Side-chain swaps in an antibody Fv modelled against a bacterial microcompartment protein

The target is a homohexameric bacterial microcompartment protein.

Target sequence: MGDALGLIETQGLVACIEAADAMCKAANVELIGYENVGSGLVTAMVKGDVGAVKAAVESGLEAAQRVGTVVTSLVIARPHNDIQKIVAQYKVTE

Starting Fv, with heavy (HC) and light (LC) chains each numbered sequentially: VH: QVQLVQSGPEVKKPGTSMKISCKASGFNAKMRSIQWVRQARGQRLEWIGWILLGDGETNYAQKFQERVTITRDMSTSTAYMELSSLRSEDTAVYYCAAAYFTTYILIYWGQGTLVTVSS VL: DIQMTQSPSSLSASVGDRVTITCRASQSIDDYLNWYQQKPGRAPKLLIYAADDLLSGVPSRFSGSGSGTDFTLTISSLQPEDFATYYCQQDEELPPTFGQGTKLEIK

Structure prediction before any mutation:
């Protein structure tokens, strides 16, 4: 599994679940998990190869926008080693 | 909306310390960092350091390592940046910003806090 | 530290103009380059990350290009709200460093 990271942050959980579902269906990515950011904001994050993560975030953004509001989307194509270590500490195993 | 609200402007004498607060909606997000950047009048932005909200880990620019302390209080949703041994060249607007993890992609910014150091 | 040099330091332009701002790094930063817009008395606002990736909600008239040491920010058709100072920032290595800025003024 590659090291690129993708995230989508939405207003409300429903749009974020739609984003995560679409991301995982669109490409070979691993859902790292969800984080409740506060004030009704939720973030979904995936990892995988750069091309897969880019395709996933593009699809997830479109899916989330059909049902709600996307606040932020990002693709971090080559996270530095420090970021990879931090992500491993927060990875959800469910 | 993510919103970062900083404490008000301060006027300080050389040799003293200052401490700025940064209160954030969504501060309980474990996968975020709060980072501090300053800007003197007519100068470029200068990165100071970050605190990772999940475990409280910090990282400081070498220039500030001996004088800066960044802390967080999860119960009040507030981060703090303290700079000691102030000099006139520390006069600047100080910003807090939020990023995902410790990326240096600074998406959400506070309004800035002017700190003036003069005798 | 990686030094970031922008050019020009300032420029004047009219609404509707195509504007290009450049940023040069003192060593290769791959595509770890972000662009910010800052209006007087306000905090910077992120526009572009990873050299050419537009942040959600940023108008499509903004685009970025480049890799290695030479980068450009382009505004394809300048709008009244685009008059501001623009900063590039590398995030390849600690500490992240910023360019000196390019002030874009109304002609």
């Amino acid at each position: 599994m590659g090291d690129a990271l993708g995230l989508i942050e939405t207003q409300g959980l429903v749009a974020c679940i739609e984003a995560a579902d679409a991301m995982c269906k669109a490409a070979n990515v691993e859902l790292i998990g969800y984080e409740n950011v506060g004030s009704g904001l939720v973030t979904a994050m995936v990892k995988g190869d750069v091309g897969a993560v880019k395709a996933a975030v593009e699809s997830g953004l479109e899916a989330a926008q059909r049902v709600g509001t996307v606040v932020t989307s990002l693709v971090i194509a080559r996270p530095h080693n420090d970021i990879q270590k931090i992500v491993a500490q927060y990875k959800v195993t469910e | 909306q993510v919103q970062l609200v900083q404490s008000g402007p301060e006027v300080k004498k050389p040799g003293t310390s200052m401490k700025i607060s940064c209160k954030a909606s969504g501060f309980n997000a474990k996968m975020r960092s709060i980072q501090w950047v300053r800007q003197a009048r007519g100068q470029r932005l200068e990165w100071i350091g970050w605190i990772l909200l999940g475990d409280g880990e910090t990282n400081y620019a070498q220039k500030f390592q001996e004088r800066v302390t960044i802390t967080r209080d999860m119960s009040t949703s507030t981060a703090y940046m303290e700079l000691s041994s102030l000099r006139s060249e520390d006069t600047a607007v100080y910003y807090c910003a939020a990023a995902y993890f410790t990326t240096y992609i600074l998406i959400y910014w506070g309004q800035g806090t002017l700190v003036t150091v003069s005798s | 530290d990686i030094q970031m040099t922008q050019s020009p330091s300032s420029l004047s332009a009219s609404v509707g103009d195509r504007v290009t701002i450049t940023c040069r790094a003192s060593q290769s930063i791959d595509d770890y380059l972000n662009w910010y817009q800052q209006k007087p008395g306000r905090a910077p606002k992120l526009l572009i990350y990873a050299a050419d990736d537009l942040l959600s909600g940023v108008p499509s008239r903004f685009s970025g290009s480049g890799s290695g040491t030479d980068f450009t920010l382009t505004i394809s058709s300048l709008q009244p709200e685009d008059f501001a100072t623009y900063y590039c920032q590398q995030d390849e290595e600690l500490p992240p460093t910023f360019g000196q800025g390019t002030k874009l003024e109304i002609k």

All complex structures and binding outcomes described here are computed predictions, not measurements.

Step 1. The starting design is the initial template, meaning the best design so far. HC Y100L replaces a tyrosine that packs against target L7, E9 and T72 and hydrogen-bonds to E9. LC Y49E replaces one that rests on target L74 and bonds to the V75 backbone. Predicted recognition is far poorer than in the template, and no reliable pose emerges. Both swaps remove a ring from a largely nonpolar strand surface, which may explain the loss.

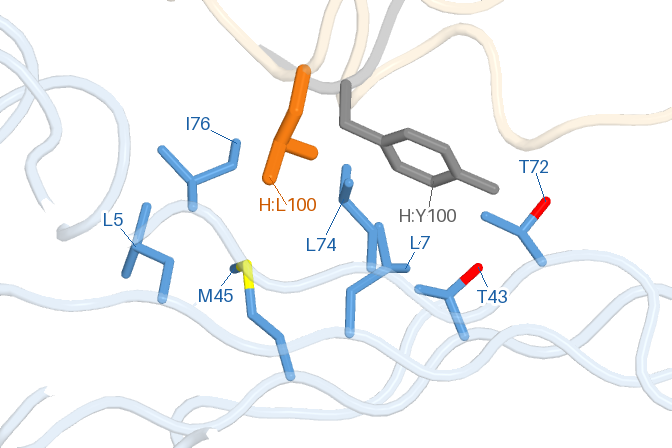
HC Y100L near target L7, T72 and L74, with the old side chain gray, the new one orange and target residues blue. Throughout, dashed lines are the polar contacts of just the one model drawn; some don't hold up in repeat predictions, and the text doesn't count them.

Step 2. HC G26D/Y100L is combined with LC Y32F. HC G26 grazes target V37 and G38, HC Y100 lies on L7, E9 and T72, and LC Y32 contacts R78 and H80, bonding to the R78 backbone. The set confers greatly diminished predicted binding, again without a trustworthy pose. Both tyrosine swaps remove hydrogen-bonding hydroxyls, and Y100L is the suspect shared with step 1.

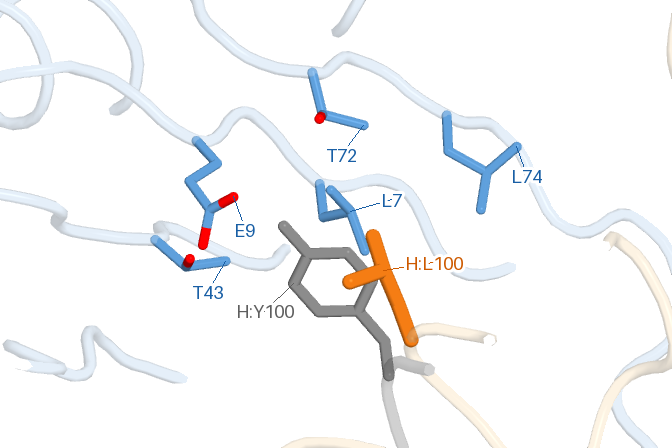
HC Y100L near target L7, E9 and T72.

Step 3. HC N28M/L52F alters an asparagine that skims target E35 to V37 and a leucine lying against target I86 and Y90. The target is expected to find this an essentially unchanged partner, so the template stays. HC M28 makes no lasting contact and HC F52 touches only I86. Small gains and losses elsewhere appear to cancel.

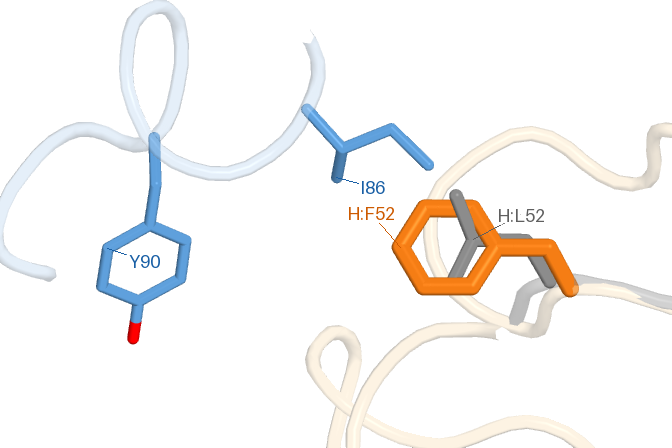
HC L52F beside target I86 and Y90.

Step 4. HC K30F accompanies LC D30S/Y32E. HC K30 touches target Y90 and has a backbone hydrogen bond to E35, LC D30 forms a salt bridge with target R78, and LC Y32 lies against R78 and H80. With these swaps the Fv ends up a weaker predicted binder. LC S30 hydrogen-bonds to R78 and LC E32 supplies a salt bridge. HC F30 still touches Y90, but HC 30 and 31 both lose their backbone bonds to E35, a plausible cost.

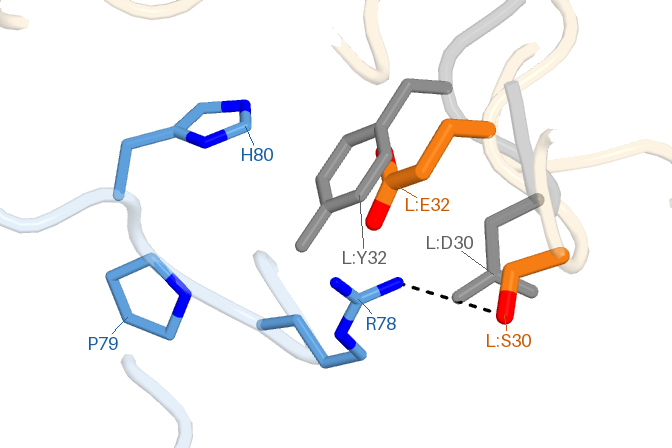
LC D30S/Y32E near target R78, P79 and H80.

Step 5. HC A29K and LC Y49K replace residues that sit on target V37 and L74, respectively. Of variant and template, the variant is by far the weaker predicted binder, and its pose is uncertain. Charged side chains probably suit these nonpolar contacts poorly, consistent with LC Y49E in step 1.

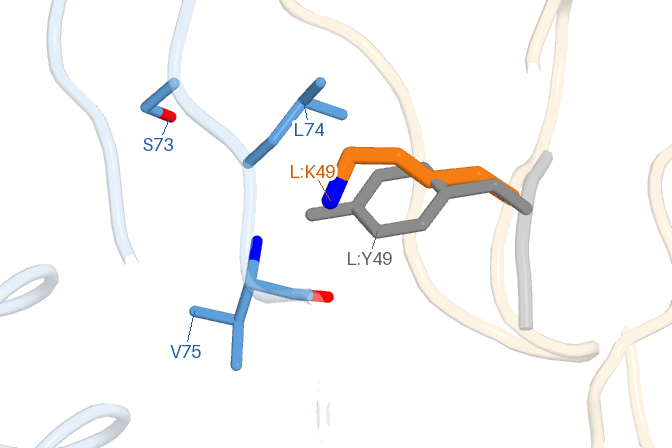
LC Y49K, overlaid on the earlier design's pose, near target S73, L74 and V75.

Step 6. HC N28M/L52F returns with LC S56I, which replaces a serine bonded to the backbone of target S73. Predicted recognition improves, and this variant becomes the template. LC I56 packs against target V70 and T72, while the HC pair behaves much as before. Because that pair alone was neutral in step 3, the gain points to S56I. Covering nonpolar surface here seems worth more than the serine's hydrogen bond.

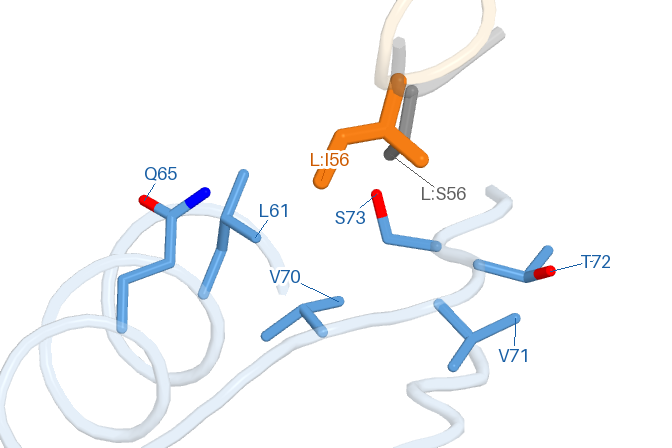
LC S56I near target V70, T72 and S73.

Step 7. HC M31L joins LC D30E/Y32E. HC M31 lies against target E35 and Y90, while LC D30 and Y32 both engage target R78. The combination confers improved predicted binding and is carried forward. HC L31 keeps the methionine's contacts, reaches target M45 and makes a backbone bond to E35. Both LC glutamates form salt bridges with R78. Better nonpolar fit and charge pairing may each contribute, but no swap is isolated, and Y32E also appeared in the weaker step 4 variant.

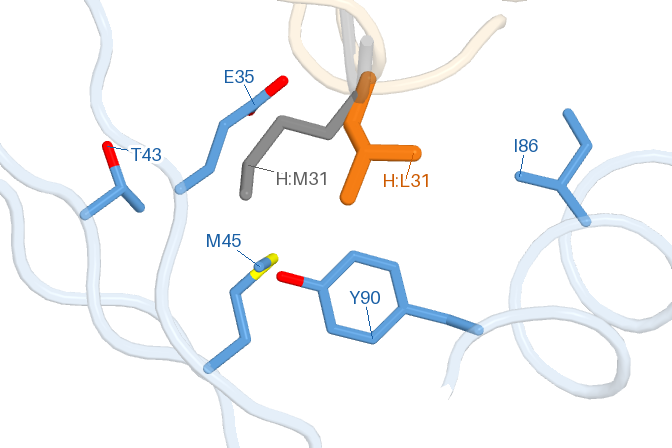
HC M31L among target E35, M45 and Y90.

Step 8. HC R32Y/Y100H is paired with LC I56P. HC R32 forms a salt bridge with target E9 and touches V37, HC Y100 also bonds to E9, and LC I56 covers target V70 and T72. The target is predicted to find this a much looser partner. The pose shifts: HC H100 lies on L7 and I76, while HC Y32 and LC P56 only brush the surface. Losing both side-chain bonds to E9, along with the backbone bonds to E35, is a likely cause.

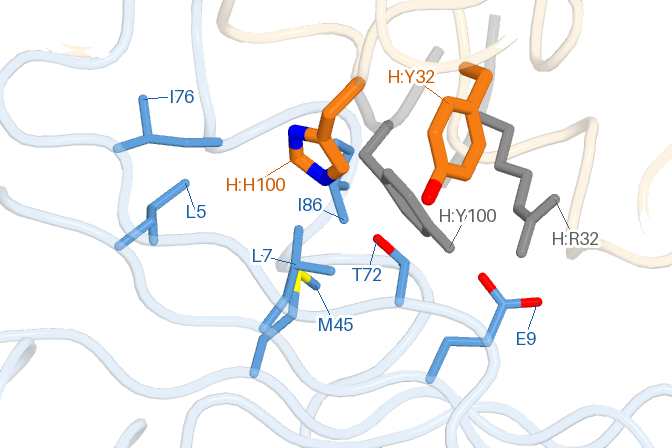
HC R32Y/Y100H near target L7, E9 and I76.

Step 9. HC M28F/A29S/R32Y changes a methionine with no stable contact, an alanine against target E35 and V37, and the arginine paired with target E9. The Fv ends up a weaker binder in the model. HC F28 gains a backbone bond to V37, S29 still touches V37, and Y32 hydrogen-bonds to E9. That neutral bond probably cannot replace the salt bridge, and the backbone bonds to E35 disappear again.

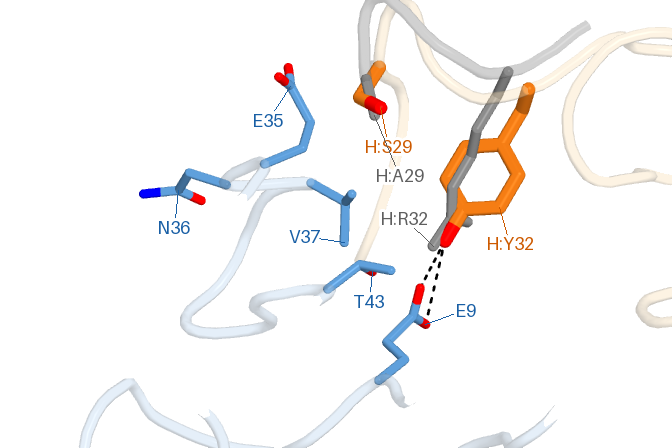
HC A29S/R32Y near target E9, E35 and V37.

Step 10. HC F52Y/Y100L/F101Y alters three rings. F52 touches target I86, Y100 lies on L7, E9 and T72, and F101 sits among L5, M45, I76, I83, I86 and V87. The variant is predicted to bind far more weakly than the template. HC L100 touches only M45, Y52 moves to K85, and Y101 contacts just K85 and I86. The added hydroxyl may be unwelcome in the hydrophobic pocket, although Y100L could account for much of the loss.

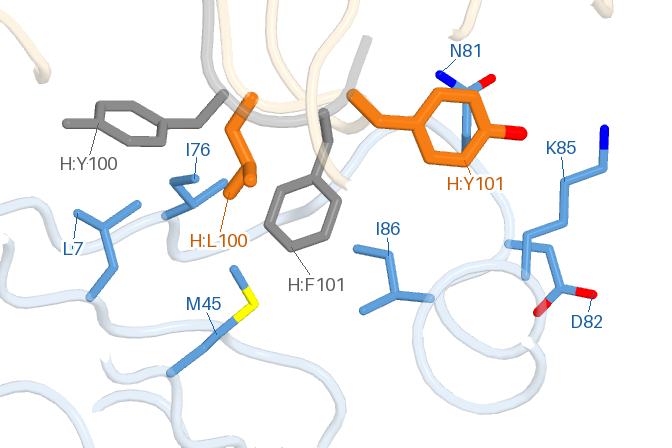
HC Y100L/F101Y near target L7, M45, K85 and I86.

Step 11. HC T103S trims a threonine resting on target I76, and LC I56S restores serine where isoleucine covers target V70 and T72. Predicted recognition is poorer than in the template. HC S103 only grazes I76 and H80, and LC S56 has no persistent contact. Reduced nonpolar packing is the likely reason, in agreement with step 6.

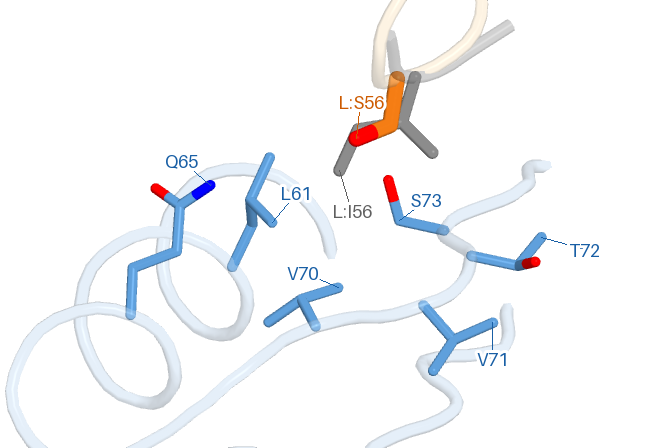
LC I56S near target V70, T72 and S73.

Step 12. HC R32A/I107G comes with LC D91V. HC R32 pairs with target E9, HC I107 rests on target L74, and LC D91 has a backbone bond to target H80. These swaps confer sharply diminished predicted binding. None of the new residues holds a contact, and the backbone bonds to E35 are lost. Removing a salt bridge and a hydrophobic contact together probably drives the decline.

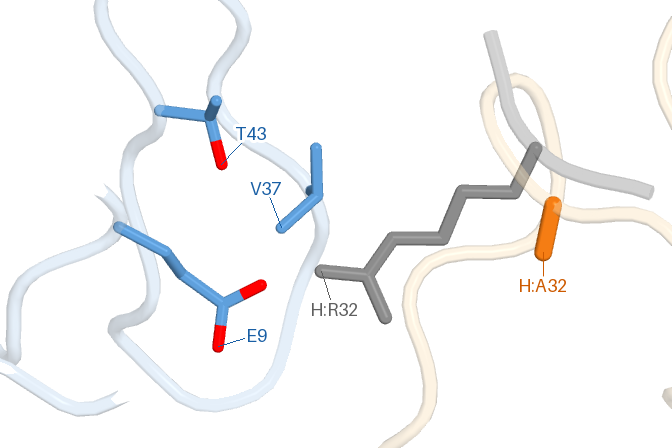
HC R32A near target E9, V37 and T43.

Step 13. HC R32V/F52D/T103S replaces residues contacting target E9, I86 and I76, respectively. The target is expected to find this a far looser partner. HC S103 still touches I76, but V32 disengages and D52 leaves I86, merely skimming N81. Valine cannot pair with E9, and aspartate is presumably a poor match for the hydrophobic face of the target helix.

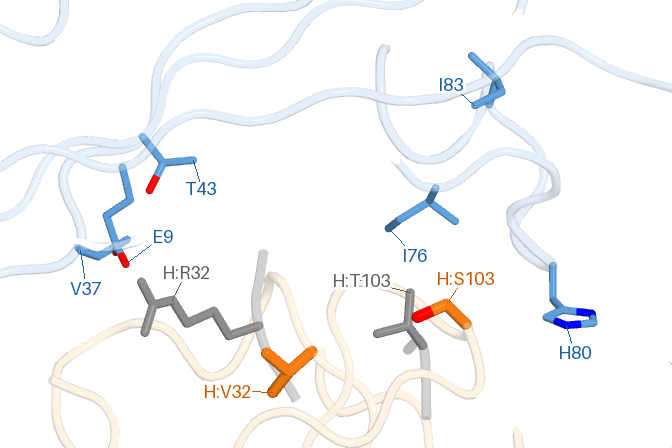
HC R32V/T103S near target E9, V37 and I76.

Step 14. HC K30N and LC D91G change residues that bond through their backbones to target E35 and H80, respectively. The Fv ends up a stronger predicted binder and becomes the template. HC N30 preserves its bond, whereas LC G91 makes no steady contact. HC R32 gains a salt bridge to target E35 and a hydrogen bond to T43. This larger network may explain the improvement, but the contacts do not show which swap produces it.

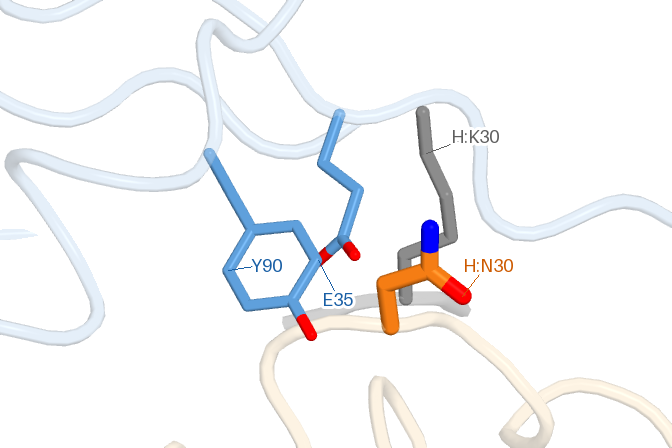
HC K30N near target E35 and Y90.

Step 15. HC R32H/I107L replaces the arginine engaging target E9, E35, V37 and T43, and the isoleucine on target L74. The variant is a weaker predicted binder than the template. HC H32 loses all stable contact, L107 only brushes T72 and L74, and the backbone bonds to E35 vanish. Histidine, shorter and mostly uncharged, probably cannot bridge the two glutamates.

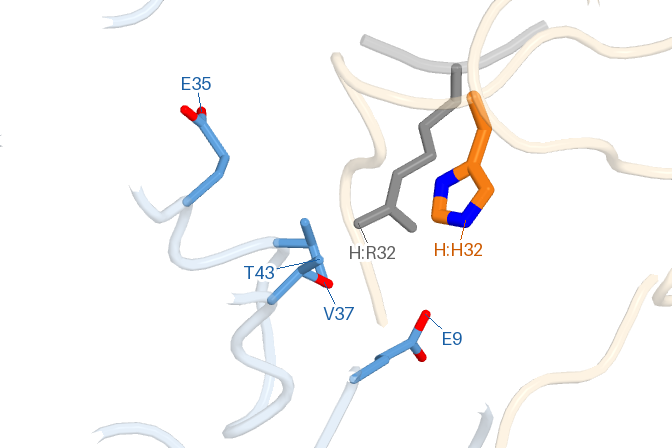
HC R32H near target E9, E35, V37 and T43.

The best design overall is the step 14 variant, carrying HC N28M/K30N/M31L/L52F and LC D30E/Y32E/S56I/D91G. It has a confidently modelled interface and is predicted to bind far better than the starting Fv.

Final sequence: VH: QVQLVQSGPEVKKPGTSMKISCKASGFMANLRSIQWVRQARGQRLEWIGWIFLGDGETNYAQKFQERVTITRDMSTSTAYMELSSLRSEDTAVYYCAAAYFTTYILIYWGQGTLVTVSS VL: DIQMTQSPSSLSASVGDRVTITCRASQSIEDELNWYQQKPGRAPKLLIYAADDLLIGVPSRFSGSGSGTDFTLTISSLQPEDFATYYCQQGEELPPTFGQGTKLEIK

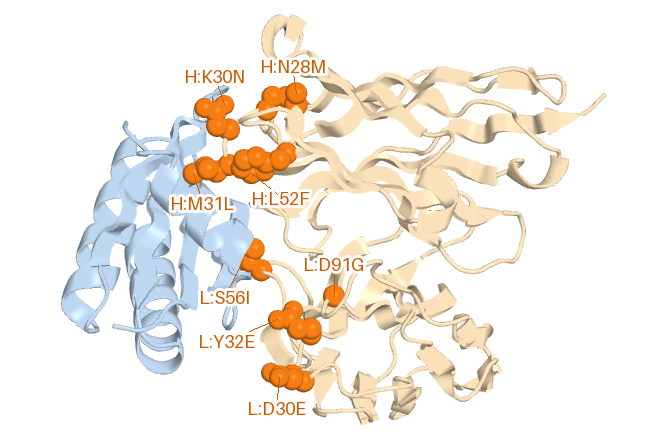
The final complex, with the target pale blue, the binder pale orange and side chains that differ from the start as orange spheres.

The predictions favor hydrophobic coverage of the target's strands and adjoining helix, supported by charge pairing. HC Y100 lies across target L7, T72 and L74 while bonding to E9, and HC F101 fills the pocket around L5, M45, I76, I83 and V87. Nonpolar side chains suit HC 31 against target M45 and Y90, HC 52 against I86, and LC 56 against V70, the best-isolated gain. HC I107 and LC Y49 cover target L74. Target E9 and E35 favor arginine at HC 32, with backbone bonds from HC 30 and 31 to E35, while target R78 is matched by glutamates at LC 30, 32 and 92.

The models argue against replacing HC R32 or Y100, adding a hydroxyl to HC F101, shrinking the side chains at HC 107 or LC 56, and placing charges at HC 29, HC 52 or LC 49. These changes were always made alongside other swaps, so their individual costs remain inferences.